The target is a Halobacterial output domain-containing protein from Halobacteriales.

Target sequence: MEIESTAENGDSNSTYVFDISQHMLDGEVCTGIALALSEVVERDPAQMTPLSSVVDCDALQLFFRTRRYGDLRDDVSVSFPYDVYEVTVRSSGRMLVHG

Starting minibinder sequence: MSFPERLVRAARRAARRNPEMGELLSFFLQLMLLREEAELPAEAQRRRAGRVRAYREGNTIYFRRRGRTYRITLDDEFARVLRRLLEEEERAAQ

Modelled complex:
Amino acid sequence: MEIESTAENGDSNSTYVFDISQHMLDGEVCTGIALALSEVVERDPAQMTPLSSVVDCDALQLFFRTRRYGDLRDDVSVSFPYDVYEVTVRSSGRMLVHG
Amino acid sequence: MSFPERLVRAARRAARRNPEMGELLSFFLQLMLLREEAELPAEAQRRRAGRVRAYREGNTIYFRRRGRTYRITLDDEFARVLRRLLEEEERAAQ
């Protein structure tokens, strides 16, 4: 998976942008989120806050998969805190990490 | 009846009427409730949801869980359907 990020400097208050659409299409939305977060958080993966402690990954996957028979659009999003960051994931696969 | 309690009742009604809407609203329930609480009878789930701080502003629902604040933004069609269901629950509670 290719992850695009933008950072201005090493201080706080940066915004990183990722495209996790391929993971989302593959039904692995939290894997995509975790990989993107690993690019932002400079820690050993074993020492990173588990994403499952912040959000229900099964529920999140269902949230982004609800477009089979209904009138729901693909313009939904979820925002949640992760460590000092605020993470926003859009149904398009665009993910923002602000912090 | 509080907004979180109305949301739980609306979610259950939506699940019976529109499976895709029901799946989306079940996600709200899972975010608002602890996992073990999701197996409780509907009335007990509603009582537990009543302890969750939540409100809606436009198409966005804000709620607090385990000391954290979450935001869920809905598209216009889903927001309209949810608003209609919530109004039905409020009227039925009179």

The structures and binding effects described here may be plausible, but all are computed and none has been measured.

The first mutant, Y70→G in the binder's third strand, is predicted to bind more weakly than the starting design. The tyrosine hydrogen-bonds to the backbone of the target's V54 and rests against its F80 and P81. With glycine, the binder can no longer be placed reliably on the target. Glycine has no side chain and tends to loosen strands, and either could be the cause. The starting sequence remains the working design, the one each new mutant is built on and compared with.

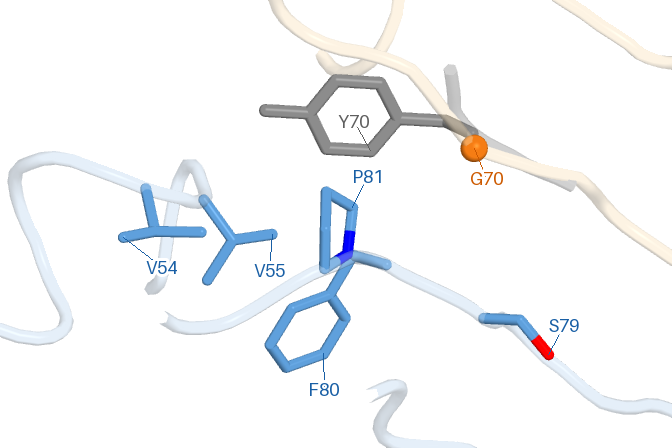
Y70→G, with the old residue in gray, the new one in orange, and the target's V54, F80 and P81 in blue. In every panel, a dashed line is a polar contact in that particular model; the text goes by what most predictions agree on, which may be fewer bonds.

With leucine at the same position, Y70→L, predicted affinity also falls. Leucine cannot make the tyrosine's hydrogen bond, and it only grazes the target's V55, V78, S79 and F80. The binder's R68 loses touch with target P81, while its E23, L74 and D75 pick up contacts elsewhere. A sizeable hydrophobic side chain is apparently no guarantee of a good fit here, and the tyrosine stays.

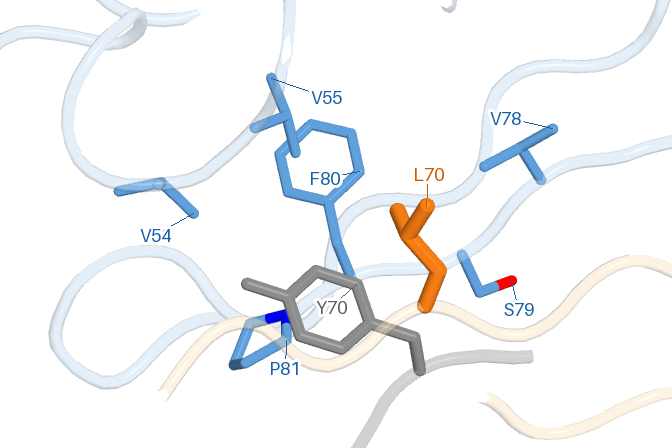
Y70→L beside the target's V54, V55 and V78 through P81.

Two residues along the strand, I72→S is predicted to bind far worse. The isoleucine lies against F63, an aromatic residue on a target helix, whereas the serine mutant has no dependable modelled position. A small polar side chain is a poor partner for a phenyl ring, so the likely cost is lost hydrophobic packing.

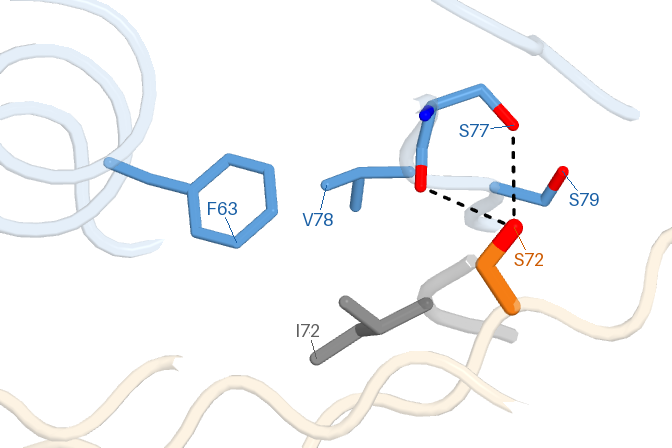
I72→S with the target's F63, S77, V78 and S79.

In the binder's second helix, E23→G leaves predicted affinity about where it was. The glutamate has no consistent partner on the target, and the glycine only brushes the target's A59, L62 and F63. Nearby, binder Q30 gains a contact with target D56, and binder F27 loses one with target F63. There seems to be little at stake in this side chain. Like any mutant that merely ties, this one is not carried forward.

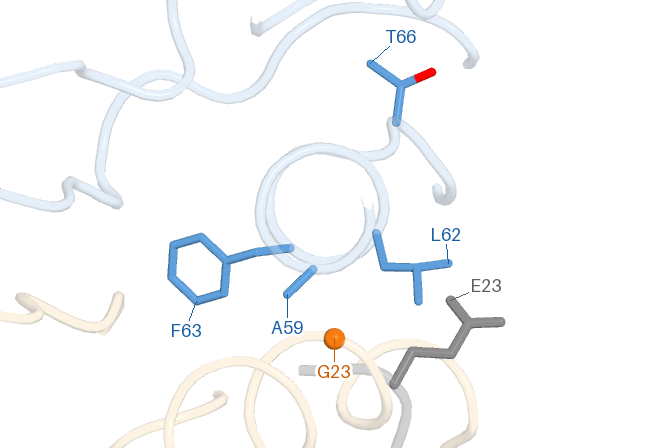
E23→G near the target's A59, L62, F63 and T66.

One turn along that helix, F27→W is predicted to be harmless. Phenylalanine sits against the target's A59, L60 and F63, while tryptophan keeps F63 and trades the other two for L62. The binder's R68 also reaches target V54 and hydrogen-bonds to the backbone of S53. The larger ring appears to find room, but brings no net benefit.

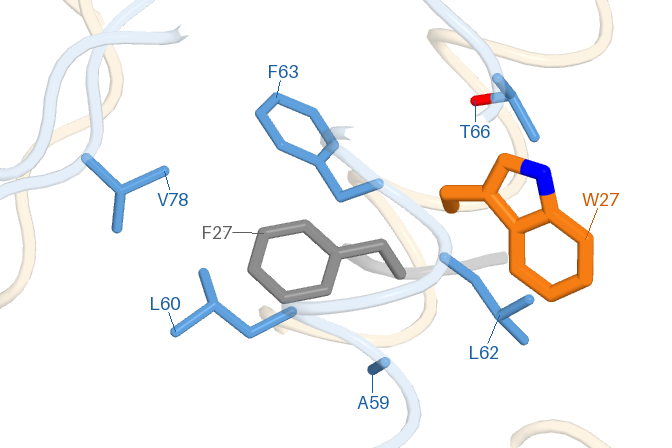
F27→W among the target's A59, L60, L62 and F63.

Q30→V, also in the second helix, makes no appreciable difference to predicted binding. The glutamine leans on the target's A59, and valine keeps that contact while adding one with D56. Since a short nonpolar side chain does as well as a longer polar one, the glutamine's amide probably contributes little.

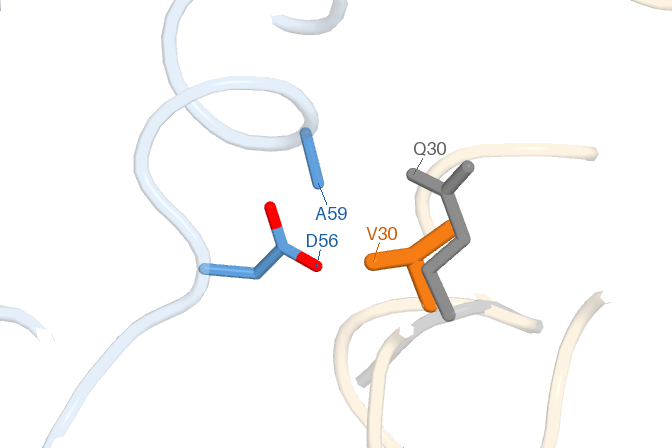
Q30→V next to the target's D56 and A59.

Back in the third strand, Y70→V is predicted to bind about as well as the working design. Valine gives up the hydrogen bond to target V54 and makes only glancing contact with V78, S79 and F80, while the binder's D75 comes to rest against the target's D75. So neither the ring nor its hydrogen bond looks essential. The contacts don't explain why valine fares better than leucine, but backbone preference might: tyrosine and valine both favor strands, leucine less so, and glycine much less.

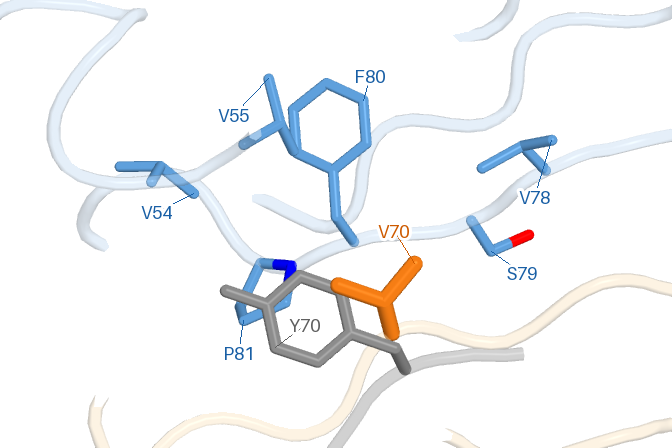
Y70→V with the target's V54, V78, S79, F80 and P81.

The predicted effect of R66→A, in the loop leading into the third strand, is neutral. The arginine only skims the target's S53, and alanine has no lasting contact at all. The binder's R68 and D75 gain contacts with the target's V54 and D75, respectively. This loop side chain seems to lie at the fringe of the interface, where its length and charge can be spared.

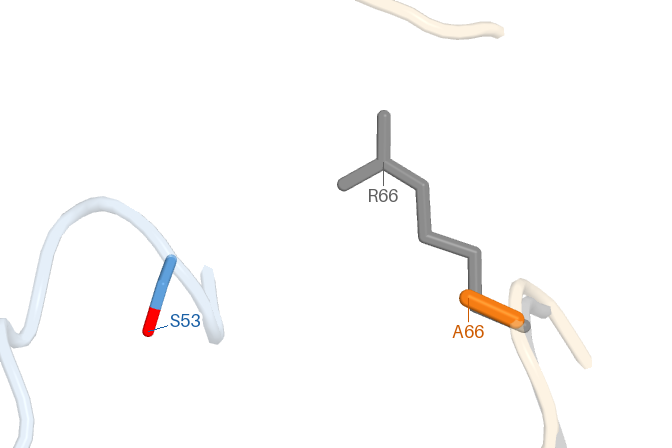
R66→A near the target's S53.

The next mutant pairs F27→A in the second helix with T69→L in the third strand, and it is predicted to bind more tightly. Where phenylalanine met the target's A59, L60 and F63, alanine meets L62 and F63. Position 69 stays peripheral: threonine grazes target P81, and leucine grazes S79, F80 and P81. Elsewhere, the binder's L31 now settles against target L60 and F63, and its R68 hydrogen-bonds to the backbone of target D83.

Removing the bulky ring may let the helix seat differently and bring L31 into play, but neither mutation is tested alone, so the credit cannot be divided. Both enter the working design.

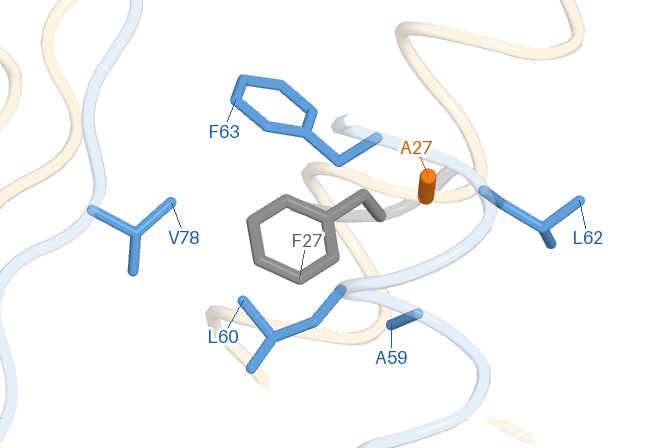
F27→A with the target's A59, L60, L62 and F63.

With F78→D, in the binder's fourth helix, predicted affinity rises again. The phenylalanine had only a faint contact with the target's F63, whereas aspartate forms a salt bridge with its R73. The binder's L24 also comes up against target F63. Exchanging an underused hydrophobic ring for a charge with a partner is a plausible source of the gain, though the new leucine contact may matter too. The mutation is kept.

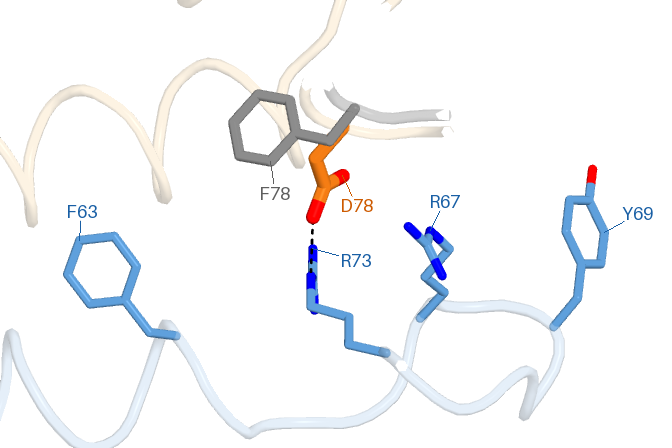
F78→D among the target's F63, R67, Y69 and R73.

F28→I, in the second helix, is predicted to be helpful. Both side chains lie against the target's F63, and the smaller isoleucine may simply fit there more comfortably. The other changes don't account for the improvement: binder D78 loses its salt bridge with target R73, binder I72 loses contact with target V78, and binder D75 ends up near the similarly charged target D71. The working design now carries I28 along with A27, L69 and D78.

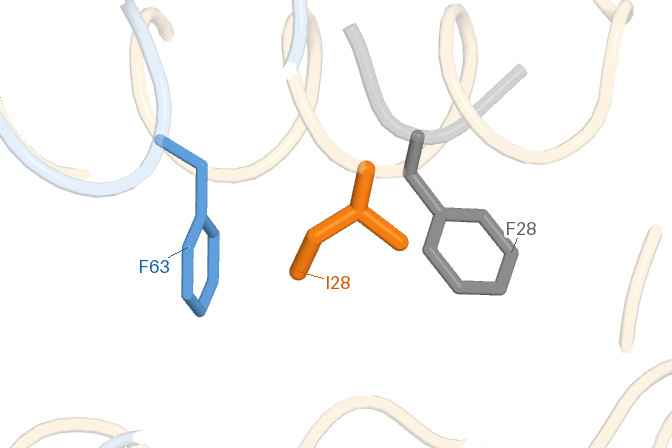
F28→I beside the target's F63.

In the third strand, I72→R has a strongly negative predicted effect. Isoleucine supplies a nonpolar contact with the target's F63, and with arginine no trustworthy arrangement of the complex emerges. A small polar residue and a long charged one have now both fared badly here, which suggests that the position needs hydrophobic character.

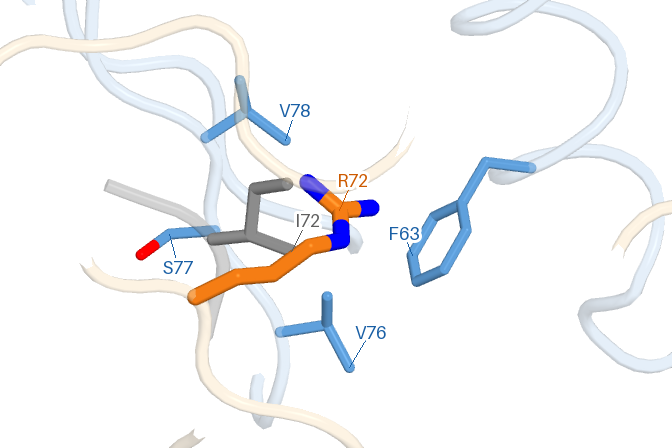
I72→R with the target's F63, V76, S77 and V78.

A mutant combining L31→E in the second helix with D75→T in the loop after the third strand is predicted to bind much more weakly. In the working design, L31 nestles against the target's A59 and L60, while the binder's D75 touches target V76 and lies close to two like charges, target D71 and D75. The mutant's placement is too uncertain to read new contacts from. Pushing a carboxylate into a nonpolar patch is the more obvious suspect, but this pair cannot separate the two effects.

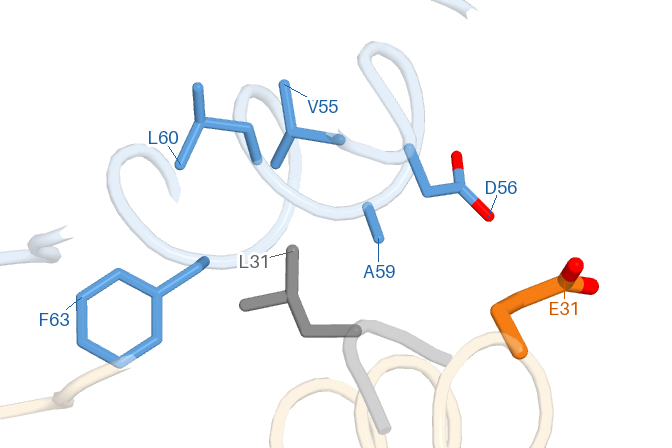
L31→E, laid onto the working design's pose, with the target's D56, A59, L60 and F63.

Predicted affinity holds steady with T73→V in the third strand. Threonine and valine make the same backbone-to-backbone hydrogen bond with the target's S77. Elsewhere, binder R35 gains a salt bridge with target D58, and binder D75 is no longer close to target D71. Both side chains branch at the beta carbon and suit a strand, which probably explains why the pairing survives. The working design keeps its threonine.

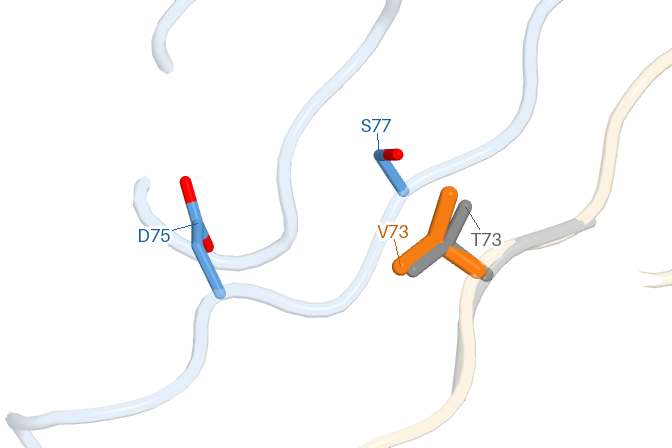
T73→V alongside the target's D75 and S77.

L31→S, a single mutation in the second helix, is predicted to be very harmful. Leucine covers the target's A59 and L60, but serine scarcely reaches A59 and misses L60 altogether. The binder's D75 moves clear of target D71, which evidently does not compensate. With position 31 changed on its own, the case is much stronger that this patch needs a substantial hydrophobic side chain.

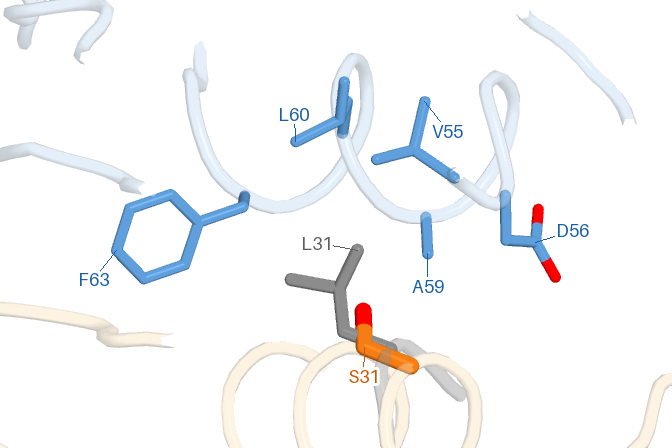
L31→S with the target's V55, A59, L60 and F63.

When R71→T in the third strand is combined with L74→H in the following loop, predicted affinity falls sharply. The arginine pairs its backbone with the target's S79, lies against that residue and forms a salt bridge with E86, while the leucine contacts target F63. The double mutant cannot be positioned with any certainty. Losing the salt bridge, putting polar histidine beside the phenyl ring, or both could be responsible.

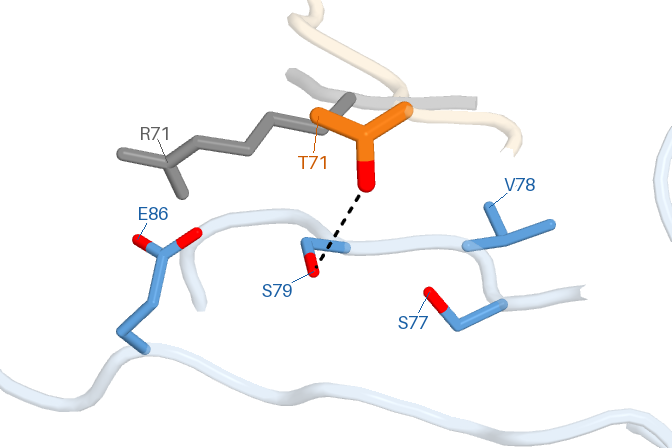
R71→T near the target's S77, S79 and E86.

Y70→V returns, now on the updated working design, and is again predicted to be harmless. Valine keeps contact with the target's F80 but gives up P81 and the hydrogen bond to V54. The binder's E20 gains contacts with target R67 and R68 and a hydrogen bond to the backbone of Y69. Meanwhile, binder R68 loses its bond to target D83, and binder D75 leaves its acidic neighbors. Valine thus looks acceptable at this strand position in two backgrounds, though it is not adopted.

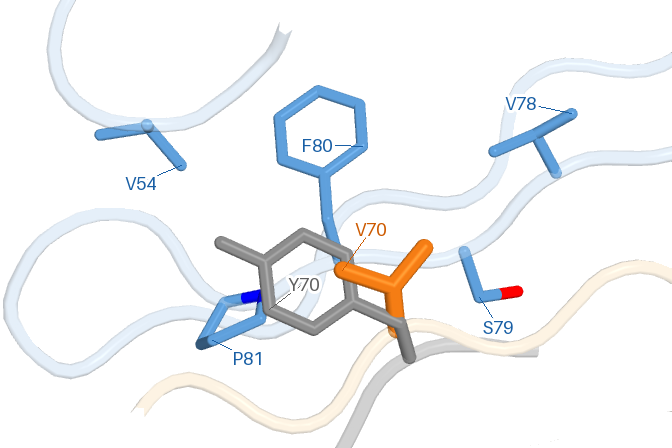
Y70→V beside the target's V54, F80 and P81.

The loop mutation L74→Y is predicted to bind far worse. Leucine tucks against the target's F63, and with tyrosine the modelled complex becomes unreliable. Tyrosine is larger, more rigid and tipped with a hydroxyl, so it may not fit a space suited to leucine. This also makes histidine at 74 a credible cause of the earlier double mutant's decline.

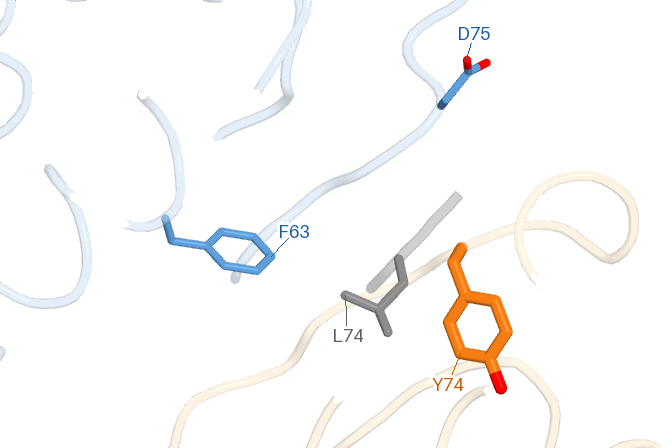
L74→Y with the target's F63 and D75.

Two charge reversals, E23→K in the second helix and R71→E in the third strand, together leave predicted binding essentially unchanged. Lysine at 23, like the glutamate before it, only brushes the target's L62 and T66. Glutamate at 71 loses the salt bridge with target E86 but retains both the backbone hydrogen bond and the packing with S79. The binder's D75 also moves away from the target's D75. Unless these changes offset each other, the salt bridge appears dispensable. Neither mutation is carried forward.

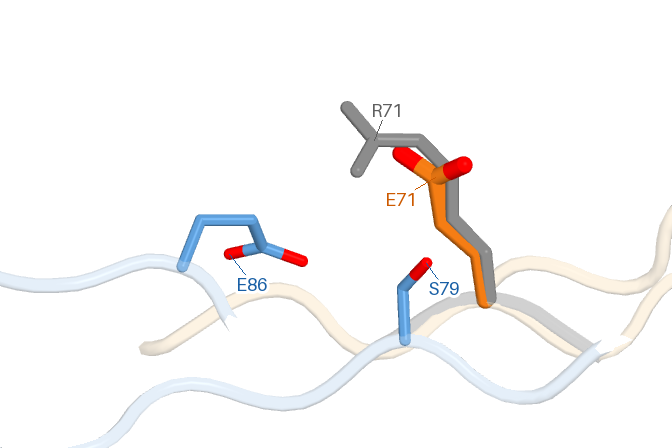
R71→E beside the target's S79 and E86.

The best design of the series carries F27→A, F28→I, T69→L and F78→D. It is predicted to bind far more tightly than the starting design, and its interface is modelled with confidence.

Final sequence: MSFPERLVRAARRAARRNPEMGELLSAILQLMLLREEAELPAEAQRRRAGRVRAYREGNTIYFRRRGRLYRITLDDEDARVLRRLLEEEERAAQ

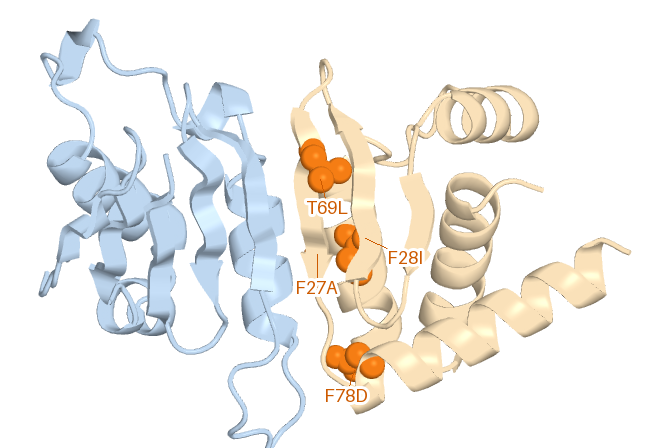
The whole final complex, with the target in pale blue, the binder in pale orange and the side chains that differ from the start as orange spheres.

Above all, the predictions favor a binder that covers the target's A59, L60 and F63 with aliphatic side chains. In the final design, the binder's L24, A27, I28, I72 and L74 gather around F63, and its L31 covers A59 and L60. Positions 31, 72 and 74 look the least forgiving: keep leucine, isoleucine and leucine there, and avoid polar or charged residues at 31 and 72 and a bulky polar ring at 74. Extra size brings no predicted advantage in the second helix, where isoleucine outdoes phenylalanine at 28 and alanine at 27 is favored, at least alongside leucine at 69. Aspartate is preferred to phenylalanine at 78, although its salt bridge does not persist in the final model.

The favored designs also pair the binder's third strand with the target's S77 and S79, through the backbones of binder positions 73 and 71. Those side chains have some freedom, with valine tolerated at 73 and glutamate at 71 when accompanied by lysine at 23. Position 70 does best with a strand-friendly tyrosine or valine, and glycine and leucine are best avoided there. The substitutions tried at binder positions 23, 30 and 66 make little predicted difference.